# Shaping a nanobody against UPF0125 protein I596_2553

The starting design is a 117-residue nanobody that meets its target, UPF0125 protein I596_2553 from Rhodanobacteraceae, with both its CDR loops and its framework.

Target sequence: MAEPSIRVEIAYADAAHQFLAEHRFAAGTTLAQALEASEVDRICRITWRTLAVGVWSRQAAPDTVLADGDRIEIYRPLKADPKDARRRRAAKGKPPRQP

Starting nanobody: QVQLVESGGGLVQAGDSLRLSCAASGRTDGIELMGWFRQAPGKERERVASIKLKSGKTDYADSVKGRFTISRDNAKRTLYLQMNTLKPEDTAVYYCAAGDLFGLEYWGQGTQVTVSS

Backbone model:
């Protein structure tokens, strides 16, 4: 009864957390299903549904069907800092690099 | 800032080999993940191969396993893709990408590979 499985890496980092893990899922698993099963929200204290996500750096919808070797990237929110917020606008997805 | 420049593409016949190169320049000290991606006309971009620089771990799309080999020359800061036994289905623009373990921030402009039958 074994179905083919796919390997999916899930990656997220912010100042407090680094999450990098490979999981196995059934073929046909969606991005949302993989992220919920990973428990990344609980572990990293985030809400992935409010963040930009991608597969191999291409932005992807929650219902995206994953393939073997896919890598889900969750892009961190811009850190709120009163001085920093005045100098730049809130960005969807990837925050800008800082010196 | 990192710049990536691909080279080595061209027009070849099925069964031929090509070697793509990706020269990295700039501040490369934070780069830990690199890969080759491709996009054929009318199709979505797909991962071809990836390499984690610290471990040397590689991973390949099923469609290229056994035919393509990703490698890196650390001294030259150059990533390679050796493509053997090319098929018309390999026709695409090939992109080099690089970043840390949490995302591929830098992308090259691409090099065209065309495989005729």

Numbering is sequential along each chain, rather than by an antibody scheme. Residues belong to the nanobody unless labelled as the target's. All structures and binding outcomes here are computational predictions, and none comes from an assay.

F37, R47, S50 and L104 gather around target W56, while E44 forms a salt bridge with target R58. In CDR1, L33 rests against target R71. In CDR2, K52 pairs with target E9 and D59 with target R7. In CDR3, L101 contacts target L20 and R71, and F102 covers target A11, Y12, A13 and Q18.

Each mutant is built from the current lead, the best design so far, and compared with it.

## CDR2 and CDR3 along the target's strands

Problem: Would you expect K54S, D100N and G103R together to help the nanobody engage its target?

Solution: Yes, they are predicted to help, and this mutant becomes the lead. Position 54 stays clear of the target, and position 100 only grazes target R71. G103 merely brushed target R71 and E73, whereas arginine reaches target Y75. That contact plausibly helps, though the swaps are not tested separately.

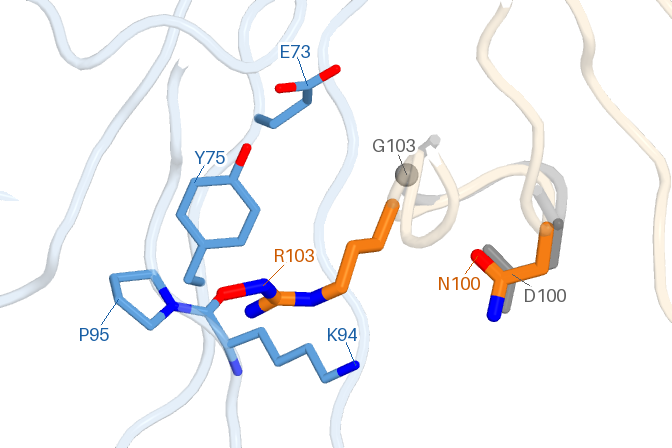
G103R and D100N near target E73 and Y75, with old side chains gray, new ones orange and target residues blue. The close-ups each come from a single predicted structure, whose polar contacts are dashed; some don't hold up in repeat predictions, and the text doesn't count them.

Problem: In predicted binding, is the L33G, D59R mutant an improvement or a regression?

Solution: A large regression. Glycine gives up the contact with target R71. R59 finds a salt bridge with target E22 but puts positive charge beside target R7, the aspartate's former partner. The nanobody also moves, loosening its hold on target W56 and R58.

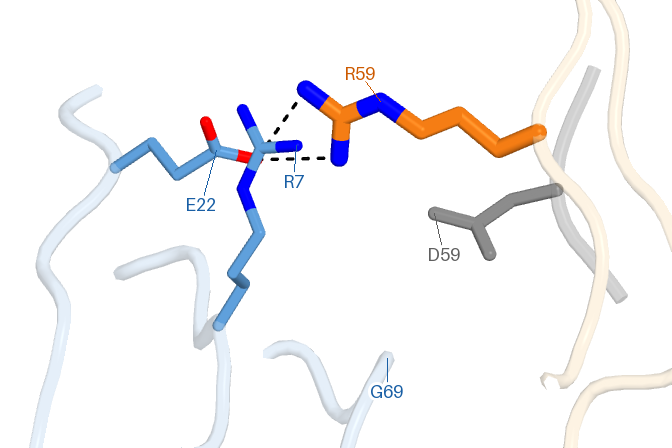
D59R with target R7, E22 and G69.

Problem: Do D59N and E105D push predicted affinity up or down?

Solution: Up, and both swaps join the lead. N59 gives up the salt bridge with target R7 to nestle against target G69 and hydrogen-bond to its backbone. Asparagine's amide can donate such a bond, which aspartate's carboxylate cannot. R47 and F102 gain hydrogen bonds to target D68 and R71, respectively. Position 105 makes no lasting contact either way, so N59 seems the likelier contributor.

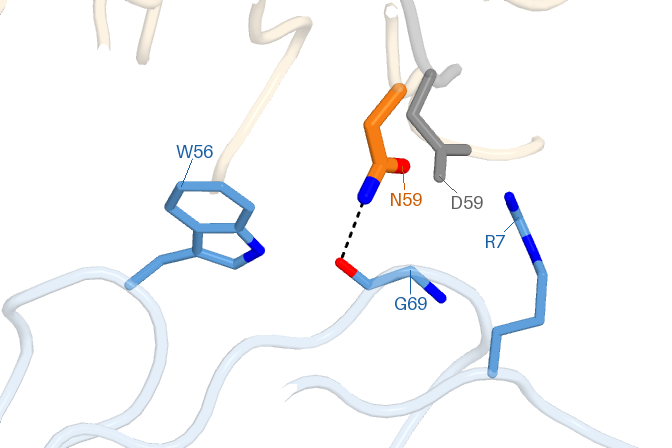
D59N with target R7, W56 and G69.

Problem: Does R103L bring about stronger predicted binding?

Solution: No, it roughly matches the lead, which keeps R103. Arginine lies against target Y75 and Q98, and leucine against target Y75 and R87. Covering the tyrosine seems to matter more than carrying positive charge.

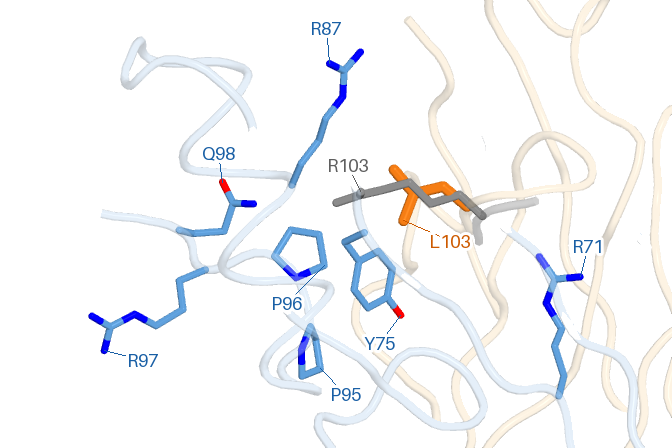
R103L with target Y75, R87 and Q98.

## The nonpolar contacts and their polar rim

Problem: Should L33I, F102L and R103K together help engagement?

Solution: No, they are predicted to hinder it badly. In the lead, L33 meets target R71, R103 meets target Y75, and F102 spreads over target Y12, A13, Q18 and L20. The mutant cannot be placed reliably, so its contacts are unknown. Even conservative swaps change shape, and losing the flat ring may be one cause.

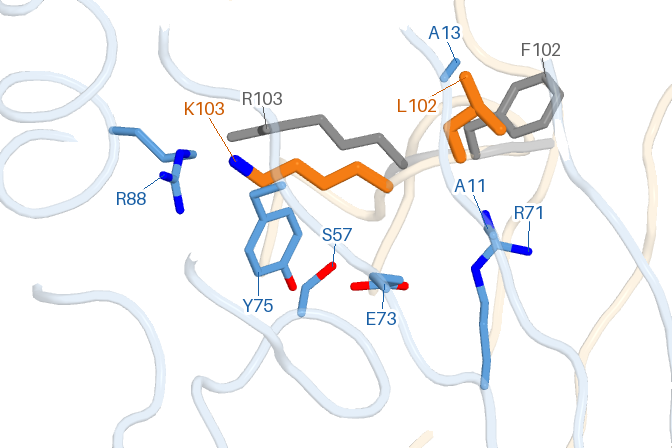
F102L and R103K with target A13, R71 and Y75.

Problem: Is the N59D, R103G mutant a predicted step forward or back?

Solution: A long step back. Both positions return to their starting residues. D59 regains target R7 but loses target G69, and glycine has no side chain to cover target Y75. The hydrogen bonds from R47 to target D68 and F102 to target R71 also vanish. The recovered salt bridge appears poor compensation.

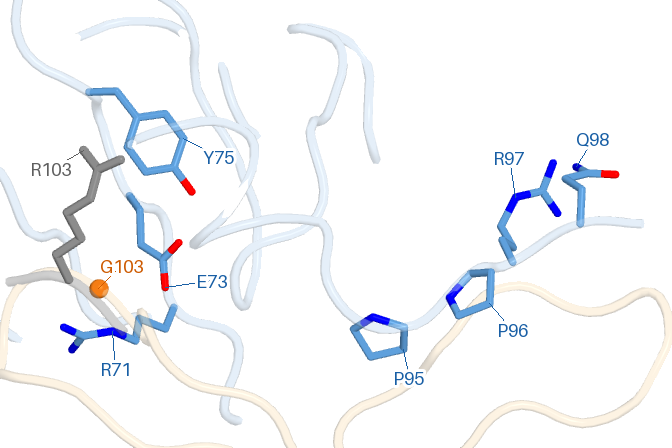
R103G with target R71, E73 and Y75.

Problem: Which way do F102M, R103G and L104M move modelled affinity?

Solution: Sharply down. Flexible M102 keeps only target A13 from the ring's broad footprint, and G103 loses target Y75. M104 stays on target W56 and adds a backbone hydrogen bond to target S57, but the nanobody repositions and N59 loses its bond to target G69.

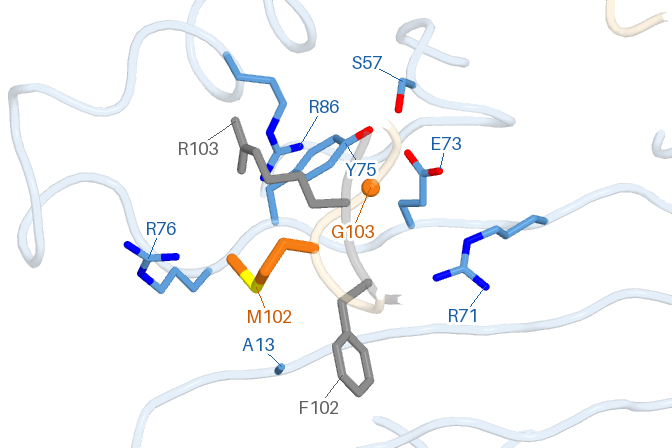
F102M and R103G with target A13, R71 and Y75.

Problem: Do K52L and L101Y strengthen predicted binding?

Solution: No, it weakens greatly, and no dependable binding arrangement emerges. Leucine cannot reproduce the K52 salt bridge with target E9. Tyrosine may also be too bulky where L101 fits against target L20 and bonds through its backbone to target R71.

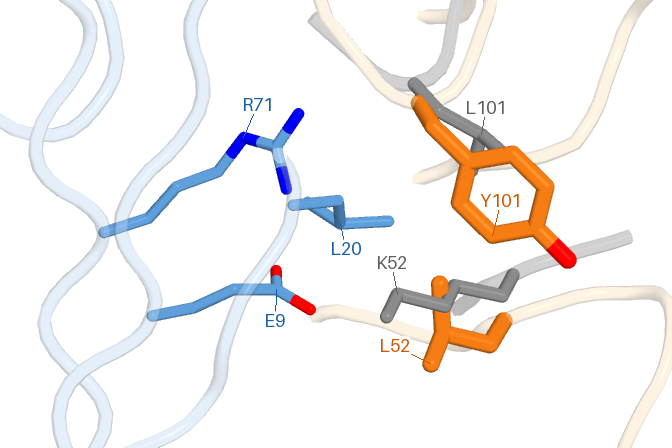
L101Y and K52L with target E9, L20 and R71.

Problem: Would you expect L33F, L101N and L104G to aid engagement?

Solution: No, the prediction is far poorer, with the nanobody's placement unresolved. The three leucines contact target R71, L20 and W56, respectively. Enlarging the first, making the second polar and stripping away the third probably spoils the nonpolar fit.

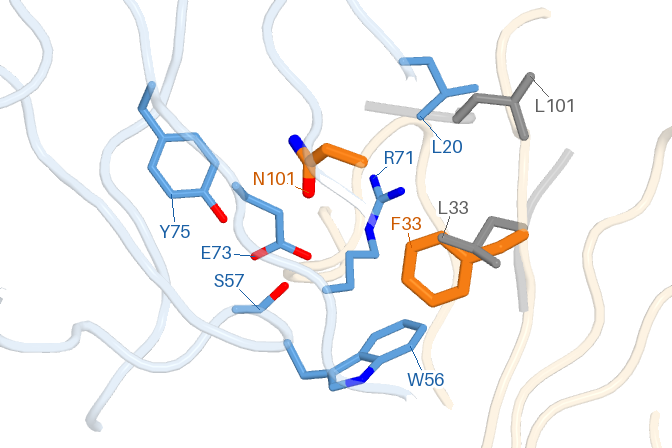
L101N and L33F, overlaid on the lead's pose, with target L20, W56 and R71.

Problem: Is the K57R, N59D, R103G mutant a gain or a loss in computed binding?

Solution: A heavy loss. R57 preserves the lysine's salt bridge with target E22 but sits near the positive target R7. The other swaps again forfeit target G69 and Y75. That pair fares very poorly without K57R too, so the arginine's own effect is unclear.

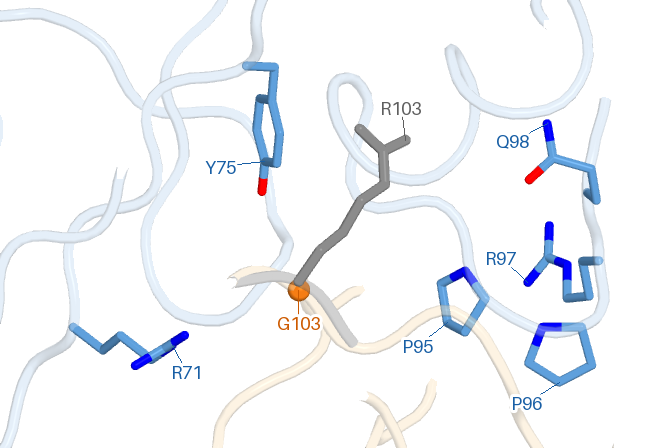
R103G with target R71, Y75 and Q98.

Problem: In your opinion, do L33V and F102E raise or lower predicted affinity?

Solution: They lower it steeply, leaving no trustworthy model of the complex. Valine offers less reach toward target R71. Glutamate brings charge to the ring's site around target Y12, A13 and L20, where shedding water would probably be costly.

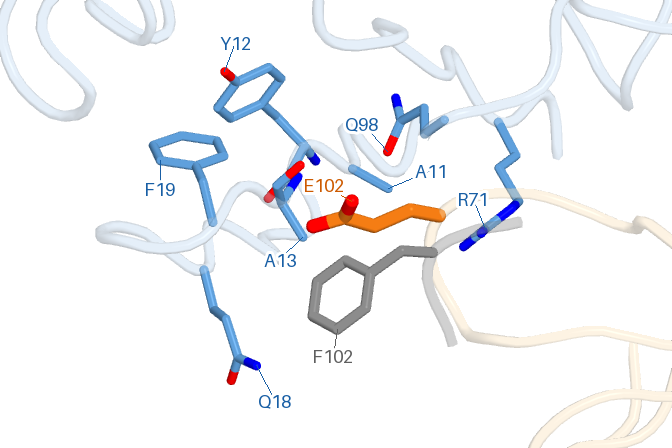
F102E, overlaid on the lead's pose, with target Y12, A13 and Q18.

Problem: Does F102H alone give tighter predicted binding?

Solution: No, binding is predicted to be much weaker, and the docking becomes uncertain. This swap isolates position 102. Histidine is aromatic but smaller and more polar than phenylalanine, so a ring alone seems insufficient for the patch around target A13 and Q18.

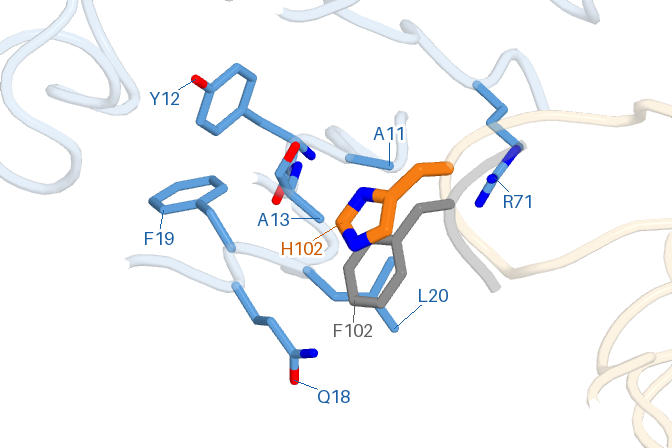
F102H, overlaid on the lead's pose, with target A13, Q18 and L20.

## CDR3 and its neighbours around target Y75 and W56

Problem: Are K52R, R103E and L104F likely to help engagement?

Solution: No, they are predicted to hinder it. R52 retains the salt bridge with target E9 but approaches the positive target R71. E103 only skims target Y75, while F104 stays on target W56. The nanobody shifts, and R47 releases target D68 and G69. No single swap can be blamed.

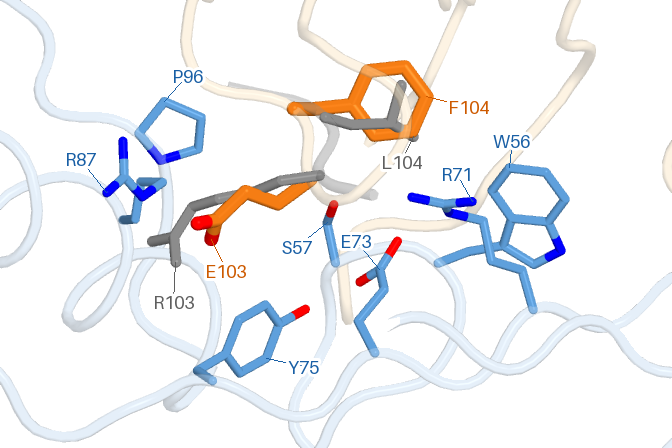
R103E and L104F with target W56, R71 and Y75.

Problem: In predicted binding, does R103Y improve on the lead or fall behind?

Solution: It improves on the lead and replaces it. The nanobody resettles, and where arginine met target Y75 and Q98, tyrosine fits among target Y12, A13, E73, Y75 and R87. It also hydrogen-bonds to the backbone of target A13 and I74. A broad ring tipped with a hydroxyl seems to supply both packing and polar anchoring, a combination leucine cannot offer.

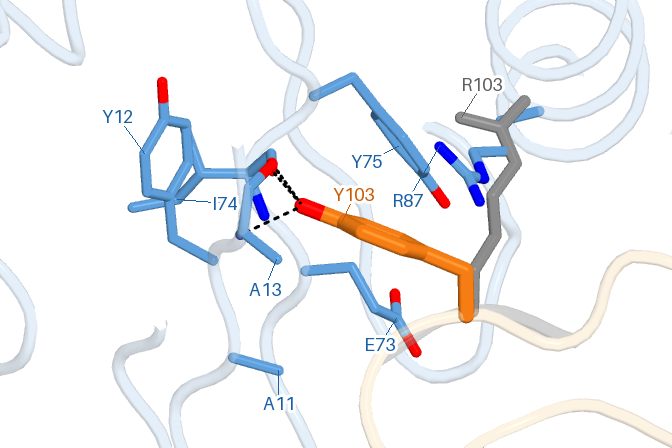
R103Y with target Y12, A13, E73, I74, Y75 and R87.

Problem: Does Y106Q send expected affinity up or down?

Solution: Neither direction, it seems, so the lead keeps Y106. The tyrosine only brushes target R86, and glutamine finds no stable partner. W107 loses touch with target S57 at little apparent cost. Position 106 looks peripheral.

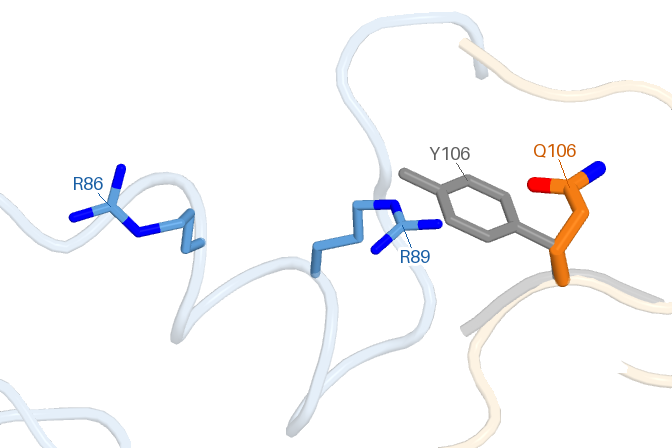
Y106Q with target R86 and R89.

Problem: Do F102W and L104V produce stronger modelled binding?

Solution: No, it is far weaker. W102 keeps target A13, Q18 and R71, adding target A11 and a hydrogen bond to the backbone of target F19. V104 stays on target W56 and gains a backbone bond to target S57. R47 does lose its bond to target D68, but the contacts do not readily explain so large a drop.

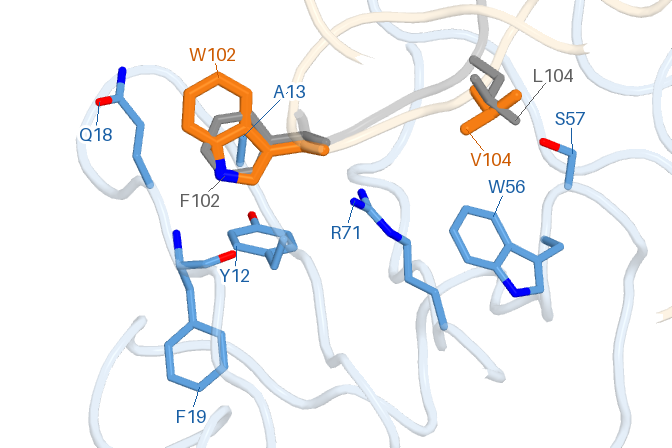
F102W and L104V with target A13, Q18, F19, W56 and S57.

Problem: Would you expect S50D, F102L and L104Y to favor engagement?

Solution: No, they are predicted to impair it severely, and no convincing complex forms in the model. S50 and L104 both border target W56, which may accept neither charge nor this added bulk. F102L also removes the ring from target A13 and Q18.

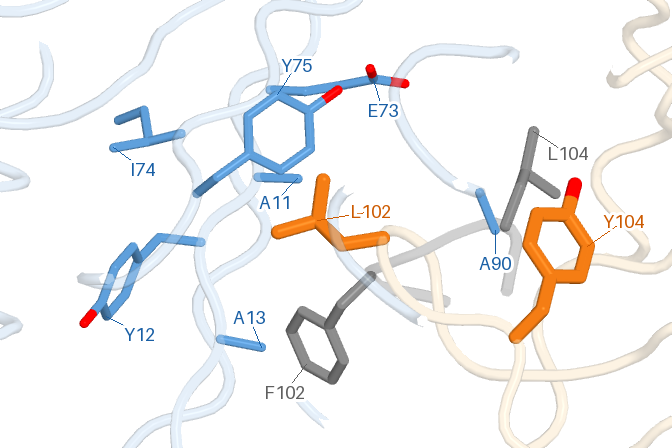
F102L and L104Y with target Y12, A13 and Y75.

Problem: Is the K52L, Y106F mutant a predicted improvement or a regression?

Solution: A regression. L52 loses the salt bridge with target E9, and F106 loses the faint touch on target R86. Since position 106 tolerates glutamine, the missing salt bridge is the likelier cause.

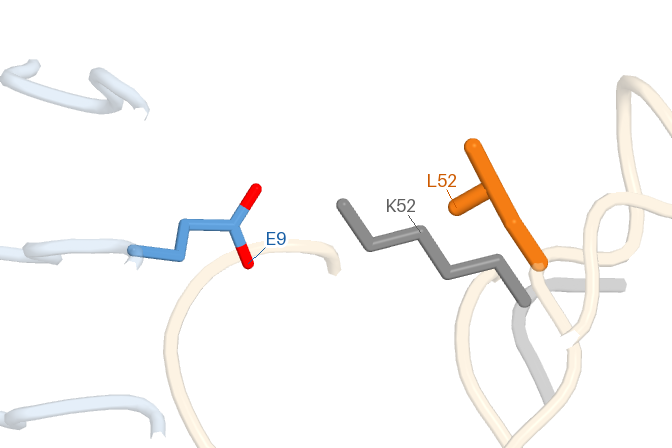
K52L with target E9.

## The whole interface

The best design overall is the R103Y mutant, carrying K54S, D59N, D100N, G103Y and E105D relative to the start. It is predicted to bind far better than the starting nanobody, with a confidently modelled interface in which D105 now pairs with target R87.

Final nanobody: QVQLVESGGGLVQAGDSLRLSCAASGRTDGIELMGWFRQAPGKERERVASIKLSSGKTNYADSVKGRFTISRDNAKRTLYLQMNTLKPEDTAVYYCAAGNLFYLDYWGQGTQVTVSS

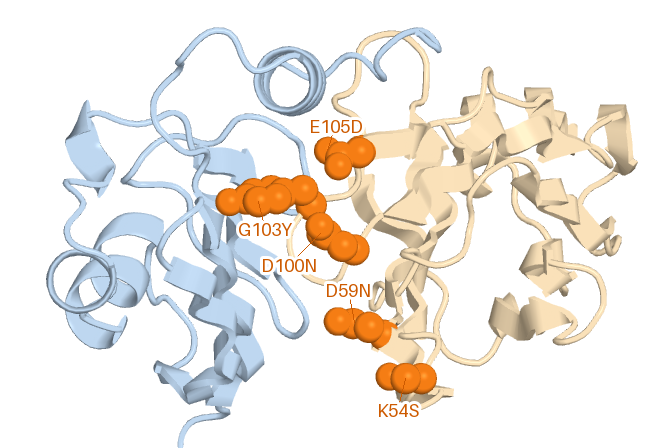
The final complex, with the target pale blue, the nanobody pale orange and side chains that differ from the start as orange spheres.

The predictions favor two neighbouring aromatics in CDR3: phenylalanine at 102 against target A13 and Q18, and tyrosine at 103, covering target Y75 and bonding to nearby backbone. They also favor keeping leucine at 33, 101 and 104, against target R71, L20 and W56, although these positions change only alongside other swaps. F37, R47 and S50 complete the surroundings of target W56.

In CDR2, the predictions favor lysine at 52 for target E9 and neutral asparagine at 59 for the backbone of target G69. Position 106 appears to have some freedom.

What to avoid, on the same computed evidence, is replacing F102, since every mutant that does so fares far worse. Glycine or glutamate at 103, loss of the charge at 52, and arginine placed beside target R7 or R71 also accompany weaker predicted binding.